Researcher: The target is an SRPBCC domain-containing protein.

Target sequence: MKKLSFTEIIYAQPKYVHKVMLAPDSYRIWTKPFSETSDYKGDWSEGSTVYFTSENEHGTSGIISEIEENKIGESIKMRHIGMLKNGREIYEGPEIDSWKNAEESYKFDNVEGHTRLTCSVQIDENIDSETEMRHMWLNALRSLKEICED

Starting minibinder sequence: SVFAMSPSFLLYLLLRGLAHNAGKNAERVRRVERALVERGSPRDPELRRELEEFVEELERKREEYGISEEDLEEIKSSVRRFLESQ

Backbone model:
């Protein structure tokens, strides 16, 4: 797997950025570049499972992740363990084997009262378009910045 | 999550499953997978043409690819969502 990183400077305190990122209403807004119906189910606590979802005419699609770390205003780390296909949970097989246990992390650095947010994701370069991934991520982080900065 | 089930990621997952089960047609599916990854954009005219031609091929040869009519409709819907995205 290949690791991609994206950094954004947000003129807000790290704990506030962290809160906005995970809050249900703002989450649905800043993640729209990935899917118009992007949502999640879960509470983000360390050791918990979060379901990241999108909806279509065939049902619920999604990614199932374990939260490995969630330190308010400092870091979030998760590991992708499965997927939802038409609402059905899948934890092994050809659709997931190459990207199972891929990590996603967020690091919040305080820079003179502002936040340097670093998002890191592991991708399978044989199934993920790096160009499209960068496009979606840059738009999503810009949206998060705009929400945080009002 | 970064993948929040974007149209491109969902389409790739369907193609990955199809290639695994396509037998002698697997290389054709893998060619479409590579085009999706390499070109990435739903506005790239070569990628659009490749996907549209592939859907037409699947319609003609569904049983040779080992997929049900339901699977075919799911793939077609996923291709449409990708091509209409962004």
């Amino acid at each position: 797997m290949k690791k991609l990183s994206f950094t954004e400077i947000i003129y807000a305190q790290p704990k506030y950025v962290h809160k906005v990122m995970l809050a249900p209403d703002s989450y649905r807004i800043w993640t729209k570049p990935f899917s118009e119906t992007s949502d999640y189910k879960g509470d983000w606590s360390e050791g918990s499972t979060v379901y990241f979802t999108s909806e279509n005419e065939h049902g619920t699609s999604g990614i199932i992740s374990e939260i490995e770390e969630n330190k308010i205003g400092e870091s979030i780390k998760m590991r992708h363990i499965g997927m939802l296909k038409n609402g059905r949970e899948i934890y092994e097989g050809p659709e997931i084997d190459s990207w199972k246990n891929a990590e996603e992390s967020y690091k919040f650095d305080n820079v003179e009262g502002h936040t340097r947010l670093t998002c890191s994701v592991q991708i399978d370069e044989n199934i993920d378009s790096e160009t499209e991934m960068r496009h979606m991520w840059l738009n999503a982080l810009r949206s998060l910045k705009e929400i945080c900065e009002d | 999550s970064v993948f929040a089930m974007s149209p491109s990621f969902l389409l790739y997952l369907l193609l990955r499953g199809l290639a695994h089960n396509a037998g002698k047609n697997a290389e054709r599916v893998r060619r479409v997978e590579r085009a999706l990854v390499e070109r990435g954009s739903p506005r790239d005219p070569e990628l659009r043409r490749e996907l549209e031609e592939f859907v037409e091929e699947l319609e003609r040869k569904r049983e040779e690819y080992g997929i049900s009519e339901e699977d075919l409709e799911e793939i077609k819907s996923s291709v449409r969502r990708f091509l209409e995205s962004q």

Modeller: All structures and binding outcomes here are computed predictions, not laboratory measurements.

Researcher: Would swapping the starting binder for its Ser8→Arg mutant be an improvement?

Modeller: No, it is predicted to be a lateral move. Ser8, in the binder's first helix, only grazes target Glu132. Arginine hydrogen-bonds to the backbone of target Ile127, but binder Phe3 loses contact with target Met133, perhaps offsetting that. The starting design remains the current lead.

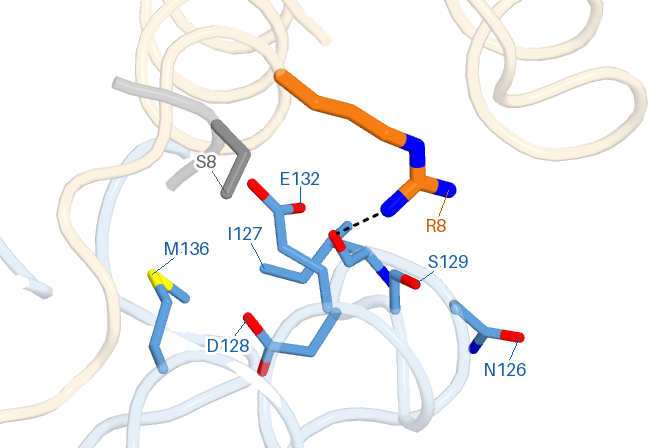
Binder Ser8→Arg, with the old side chain gray, the new one orange, and target residues including Ile127 and Glu132 blue. The close-ups each come from a single predicted structure, whose polar contacts are dashed; the text goes by what most predictions agree on, which may be fewer bonds.

Researcher: How do you rate Met5→Phe as a change to the binder?

Modeller: Neutral, the prediction suggests. Met5, in the binder's opening loop, rests against target Ser54, Ser61 and Gly62. Phenylalanine trades Ser61 for target Phe52 and Thr53, apparently an even exchange, so Met5 stays.

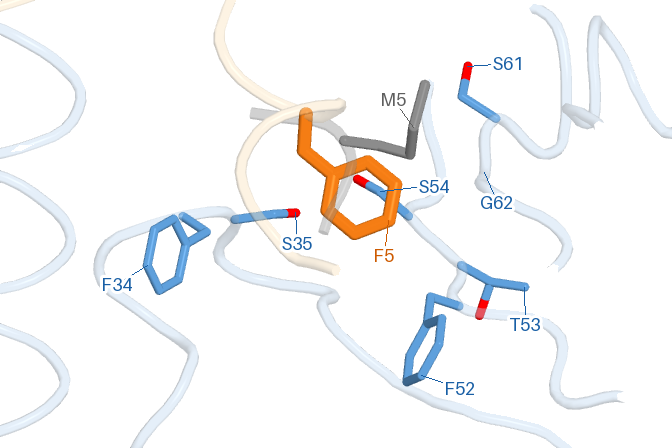
Binder Met5→Phe with target Phe52, Thr53, Ser54, Ser61 and Gly62.

Researcher: Will Val37→Arg let the binder engage the target more strongly?

Modeller: No, about as strongly, as modelled. Val37 in the binder's second helix makes a nonpolar contact with target Ile127, whereas arginine just brushes target Asn126. Binder Glu74 gains contact with target Lys85, while polar links to target Glu57, His58 and Asn86 disappear. Val37 stays.

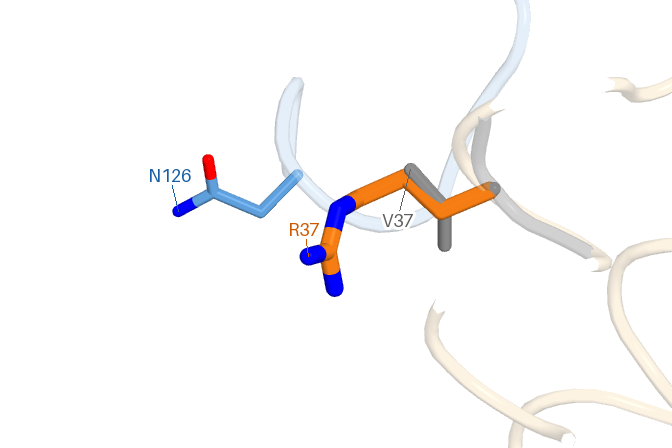
Binder Val37→Arg with target Asn126, the old binder overlaid on the new pose.

Researcher: Relative to the current lead, is the His20→Tyr mutant a tighter or a looser binder?

Modeller: Looser, by prediction, so His20 is kept. This first-helix histidine lies against target Pro94. The tyrosine cannot be placed reliably, leaving the loss unexplained.

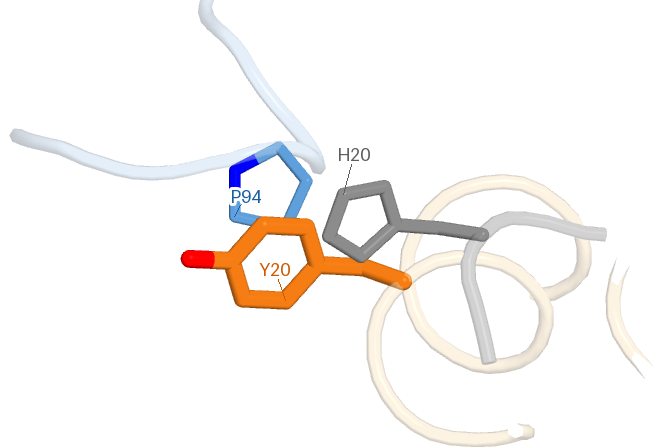
Binder His20→Tyr with target Pro94.

Researcher: How does the Arg16→Trp mutant compare with the current lead in affinity?

Modeller: It is predicted to fall short. Arg16 in the binder's first helix only skims target Pro94 and Ile127, and the tryptophan's placement is uncertain, so the contacts offer no clear cause. Arg16 stays.

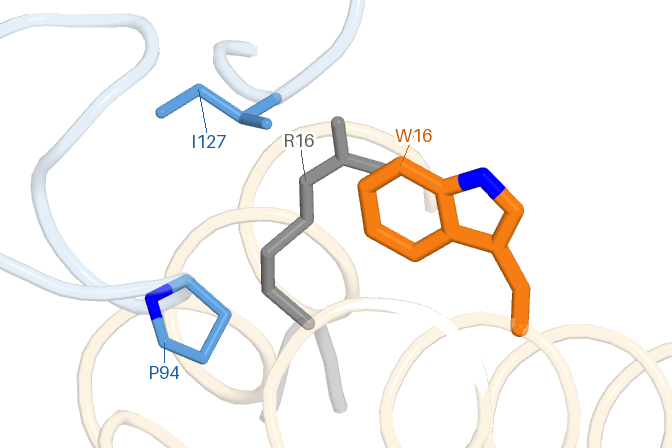
Binder Arg16→Trp with target Pro94 and Ile127, the mutant overlaid on the earlier design's pose.

Researcher: True or false: Met5→Leu changes the current lead's binding very little.

Modeller: True, as computed. Leucine keeps target Ser54 and Gly62 and exchanges Ser61 for Thr53. Binder Ser1 gains a backbone hydrogen bond to target Glu104, while binder Val2 leaves target Trp137. Position 5 seems to accept several hydrophobic shapes, and methionine remains.

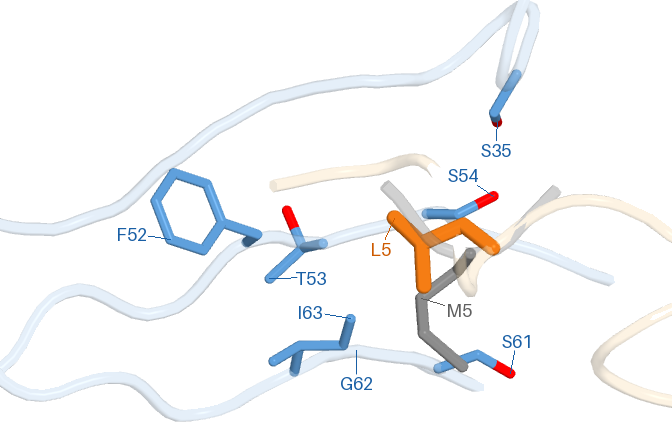
Binder Met5→Leu with target Thr53, Ser54, Ser61 and Gly62.

Researcher: Would the Ser1→Pro mutant improve on the current lead?

Modeller: No, the prediction puts them level. At the binder's tip, Ser1 touches target His80 and hydrogen-bonds to target Glu104. Proline has no hydroxyl and instead nestles against target Phe52, Met78 and Glu104. That packing may balance the lost bond and lost contacts elsewhere with target Ser61 and Glu57. Ser1 stays.

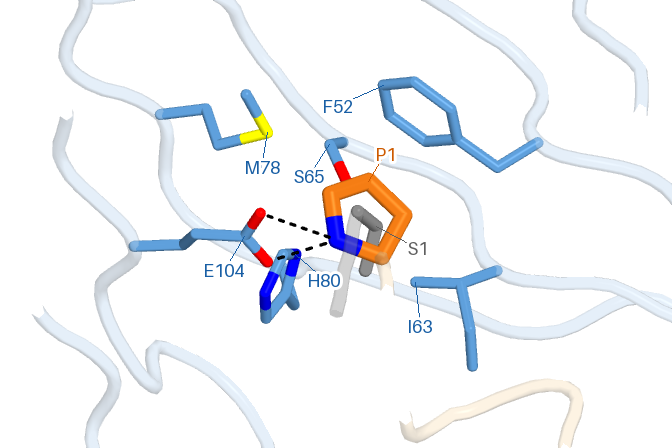
Binder Ser1→Pro with target Phe52, Met78, His80 and Glu104.

Researcher: How do you rate Tyr12→Phe in the binder?

Modeller: Most likely neutral for predicted binding. Either ring reaches from the first helix to target Ile127, suggesting that the hydroxyl adds little. The current lead is unchanged.

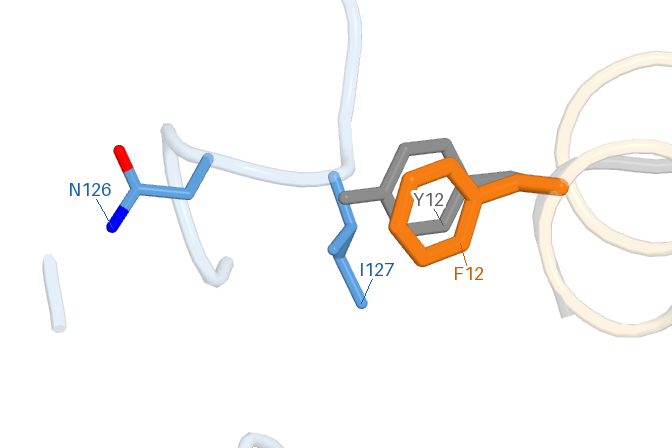
Binder Tyr12→Phe with target Asn126 and Ile127.

Researcher: Will Phe9→Val make the binder hold the target more strongly?

Modeller: No, the expected strength is similar, and Phe9 stays. Its ring, on the first helix, meets target Trp99 and Asp128, while the smaller valine meets target Ile127. Other binder residues pick up target Trp99, Phe52 and Lys85 and give up links to Met133, Ser61 and Asn86, so the interface may compensate by rearranging.

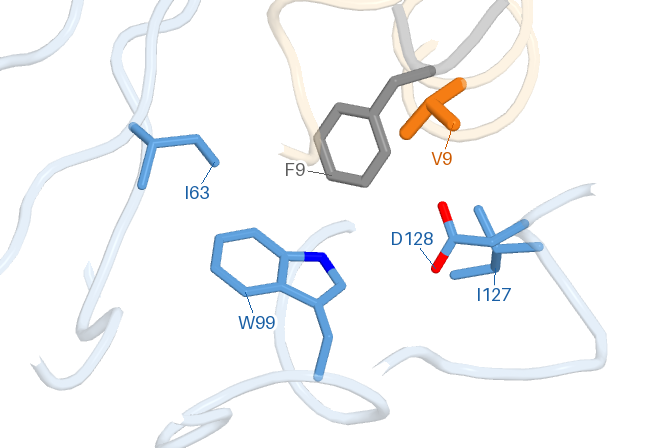
Binder Phe9→Val with target Trp99, Ile127 and Asp128.

Researcher: Is the Val37→Met mutant tighter or looser than the current lead?

Modeller: Neither; the predicted affinities are about equal. It is unclear where methionine sits, and thus whether it replaces valine's contact with target Ile127. The binder keeps Val37.

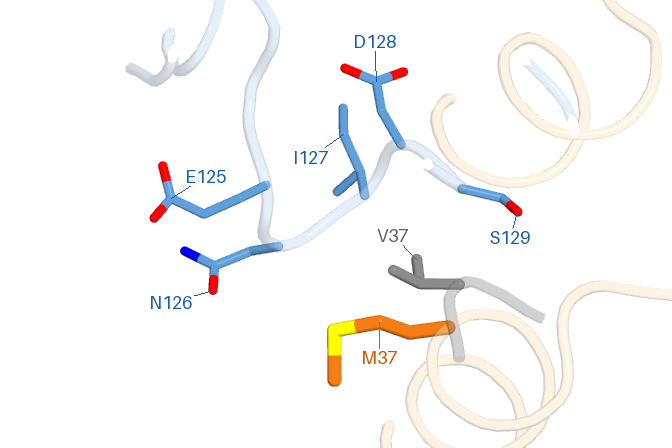
Binder Val37→Met with target Asn126, Ile127 and Ser129.

Researcher: How does the Tyr12→Asn mutant's affinity compare with the current lead's?

Modeller: The mutant is predicted to outperform it. Asparagine retains the contact with target Ile127 and adds a hydrogen bond to that residue's backbone, while binder Leu13 also settles against it. A short amide plausibly suits this target loop better than either aromatic ring. Asn12 is carried forward.

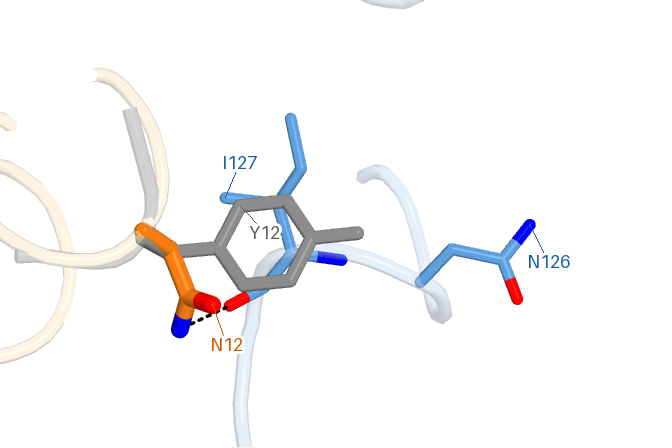
Binder Tyr12→Asn with target Asn126 and Ile127.

Researcher: True or false: Phe3→Met makes little difference to the current lead's binding.

Modeller: True, according to the prediction. Phe3 in the binder's opening loop now sits among target Phe34, Val121, Met133 and Trp137. Methionine retains only Met133, and the contacts do not explain why that costs so little. Phe3 stays.

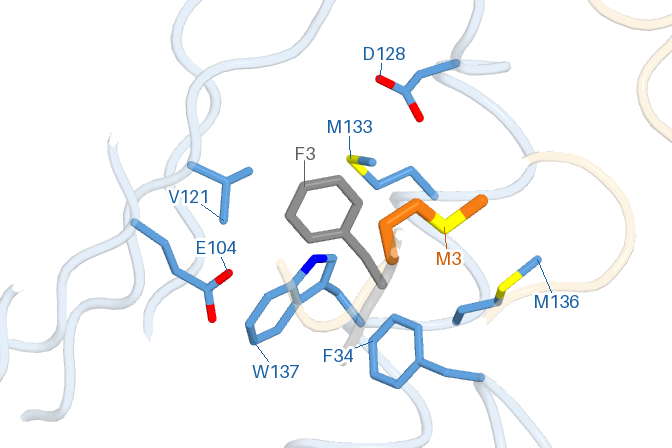
Binder Phe3→Met with target Phe34, Val121, Met133 and Trp137.

Researcher: Would adding Ser8→Arg to the current lead improve it?

Modeller: Yes, an improvement is predicted, and Arg8 is kept. Serine has no stable target contact, whereas arginine hydrogen-bonds to the backbone of target Ile127 and forms a salt bridge with target Glu132. Among other shifts, binder Ser6 also bonds to that glutamate, and binder Asn12 loses its hydrogen bond. The salt bridge is absent when the same change is made in the starting design, which may explain the different outcome.

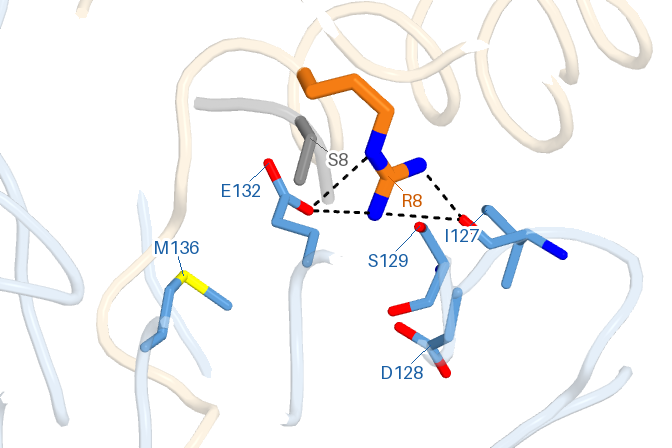
Binder Ser8→Arg with target Ile127, Asp128 and Glu132.

Researcher: How do you rate Leu10→Tyr in the binder?

Modeller: Beneficial, the prediction suggests. Leucine, on the first helix, touches target Ser61. Tyrosine also reaches target Met83 and Lys85 and hydrogen-bonds to the backbone of target Asn86. Its longer reach and polar tip probably help, though binder Ala4, Leu14 and Val37 gain contacts too, and Val2, Ser6 and Asn12 lose some. Tyr10 joins the current lead.

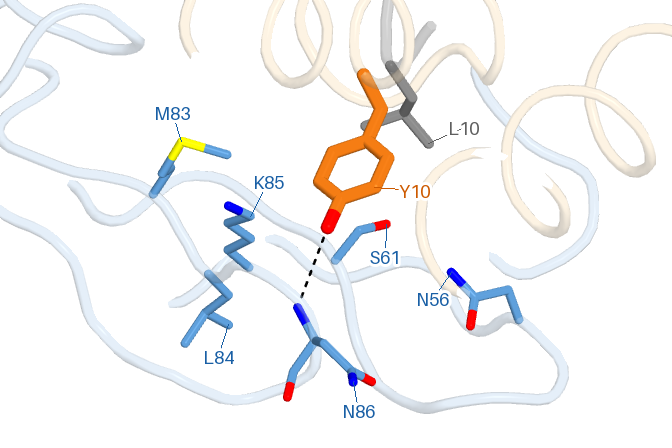
Binder Leu10→Tyr with target Ser61, Met83, Lys85 and Asn86.

Researcher: Will Asn12→Gln let the binder engage more strongly?

Modeller: No, far less strongly, as modelled. Asparagine now makes only glancing contact with target Ile127. Glutamine, one methylene longer, presses against it and hydrogen-bonds to the backbone of target Asn126. However, binder Val37 loses target Ile127 and Ser129, and binder Tyr10 loses target Lys85. The longer amide may make its bond at the expense of surrounding packing. Asn12 stays.

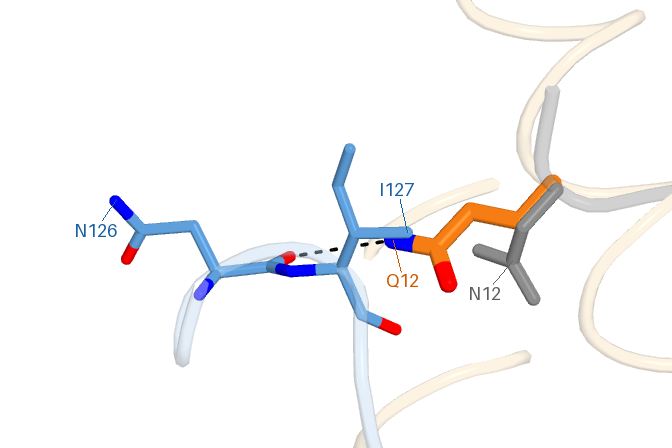
Binder Asn12→Gln with target Asn126 and Ile127.

Researcher: Is the Glu74→Thr mutant a tighter or a looser binder than the current lead?

Modeller: Tighter, by prediction. Glu74 in the binder's fourth helix lies against target Lys85. Threonine hydrogen-bonds to target Asn86, binder Asp71 forms a salt bridge with target Lys85, and binder Arg81 bonds to target Asn56. The shorter side chain may let this helix seat better, although binder Tyr10 loses its links to target Lys85 and Asn86, and binder Ser77 leaves target His58. Thr74 is carried forward.

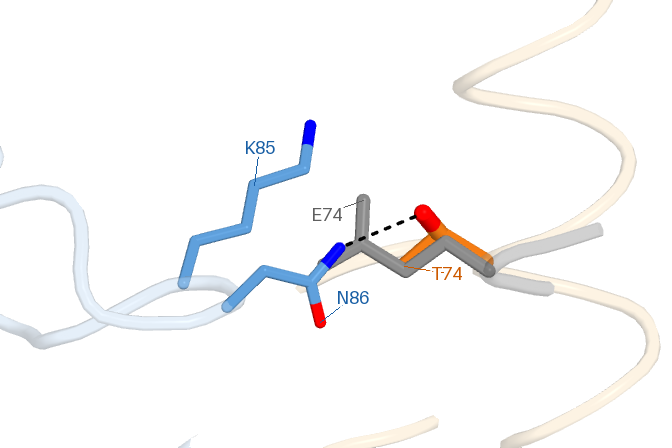
Binder Glu74→Thr with target Lys85 and Asn86.

Researcher: How does an Arg16→Trp mutant of this current lead compare in affinity?

Modeller: Its predicted affinity falls short. Binder Arg16 now hydrogen-bonds to target Ser98, forms a salt bridge with target Asp124 and touches target Ile127. Tryptophan spreads over target Glu95, Ser98, Trp99, Asn126 and Ile127 but makes neither polar link, and binder Arg8 loses a salt bridge to target Asp128. This acidic region seems to favor positive charge over broad packing, so Arg16 stays.

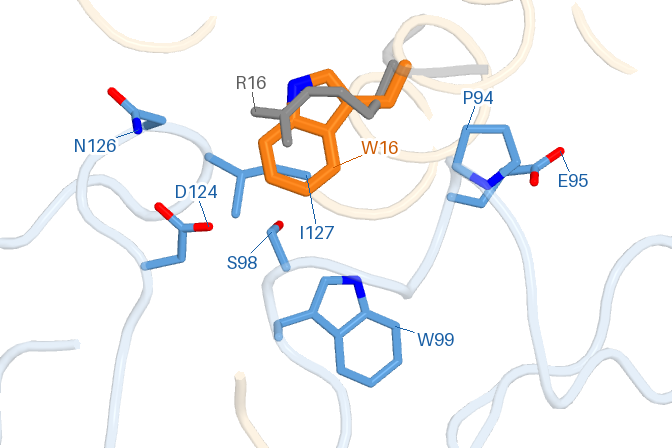
Binder Arg16→Trp with target Glu95, Ser98, Trp99, Asp124 and Ile127.

Researcher: True or false: Phe3→His changes the current lead's binding very little.

Modeller: True, as computed. Phenylalanine here touches target His80 and Asp128, while the more polar histidine touches target Met133. With methionine also tolerated, this position appears undemanding. The binder keeps Phe3.

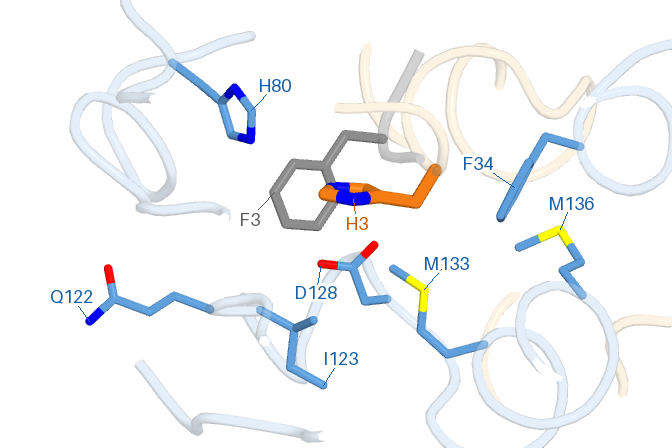
Binder Phe3→His with target His80, Asp128 and Met133.

Researcher: Would swapping the current lead for its Ser1→Met mutant be an improvement?

Modeller: No, a sideways step is predicted, so Ser1 stays. Serine hydrogen-bonds to target Glu104. Methionine makes a backbone hydrogen bond to the same residue and leans on target His80, so the serine hydroxyl seems dispensable.

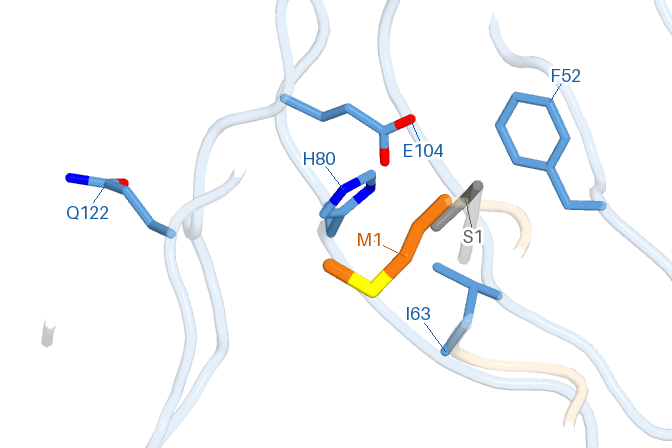
Binder Ser1→Met with target His80 and Glu104.

Researcher: Which design is best overall?

Modeller: The one combining Ser8→Arg, Leu10→Tyr, Tyr12→Asn and Glu74→Thr. It is predicted to bind far better than the start, with a confidently modelled interface.

Final sequence: SVFAMSPRFYLNLLLRGLAHNAGKNAERVRRVERALVERGSPRDPELRRELEEFVEELERKREEYGISEEDLETIKSSVRRFLESQ

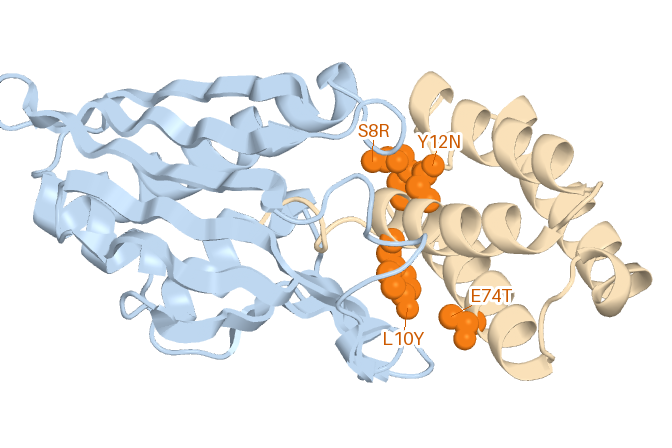
The final complex, with the target pale blue, the binder pale orange, and side chains that differ from the start as orange spheres.

Researcher: What does this target want from a binder?

Modeller: The predictions favor a first helix that combines positive charge with hydrophobic packing. Binder Arg8 pairs with target Asp128 and Glu132, and binder Arg16 with target Asp124. Between them, binder Phe9 and Leu13 cover target Ile127, with the leucine also reaching target Met83 and Trp99. Along this helix, the favored choices are a large aromatic tyrosine at 10, a short polar asparagine at 12, and histidine at 20, against target Pro94.

On the binder's fourth helix they favor polar partners: a small threonine at 74 for target Asn86, Asp71 for target Lys85, Ser77 and Arg80 for target Glu57, and Arg81 for target Asn56. The binder's opening loop attaches to target Phe34 through Val2, Met5 and the Ser6 backbone. Binder positions 1, 3, 5, 9 and 37 tolerate the alternatives tried, with no predicted gain.

The predictions argue against tryptophan at binder position 16, tyrosine at 20 and especially glutamine at 12. They also favor judging each side chain in context, since new local contacts can come with losses elsewhere, and a change that is neutral in one design can help in another.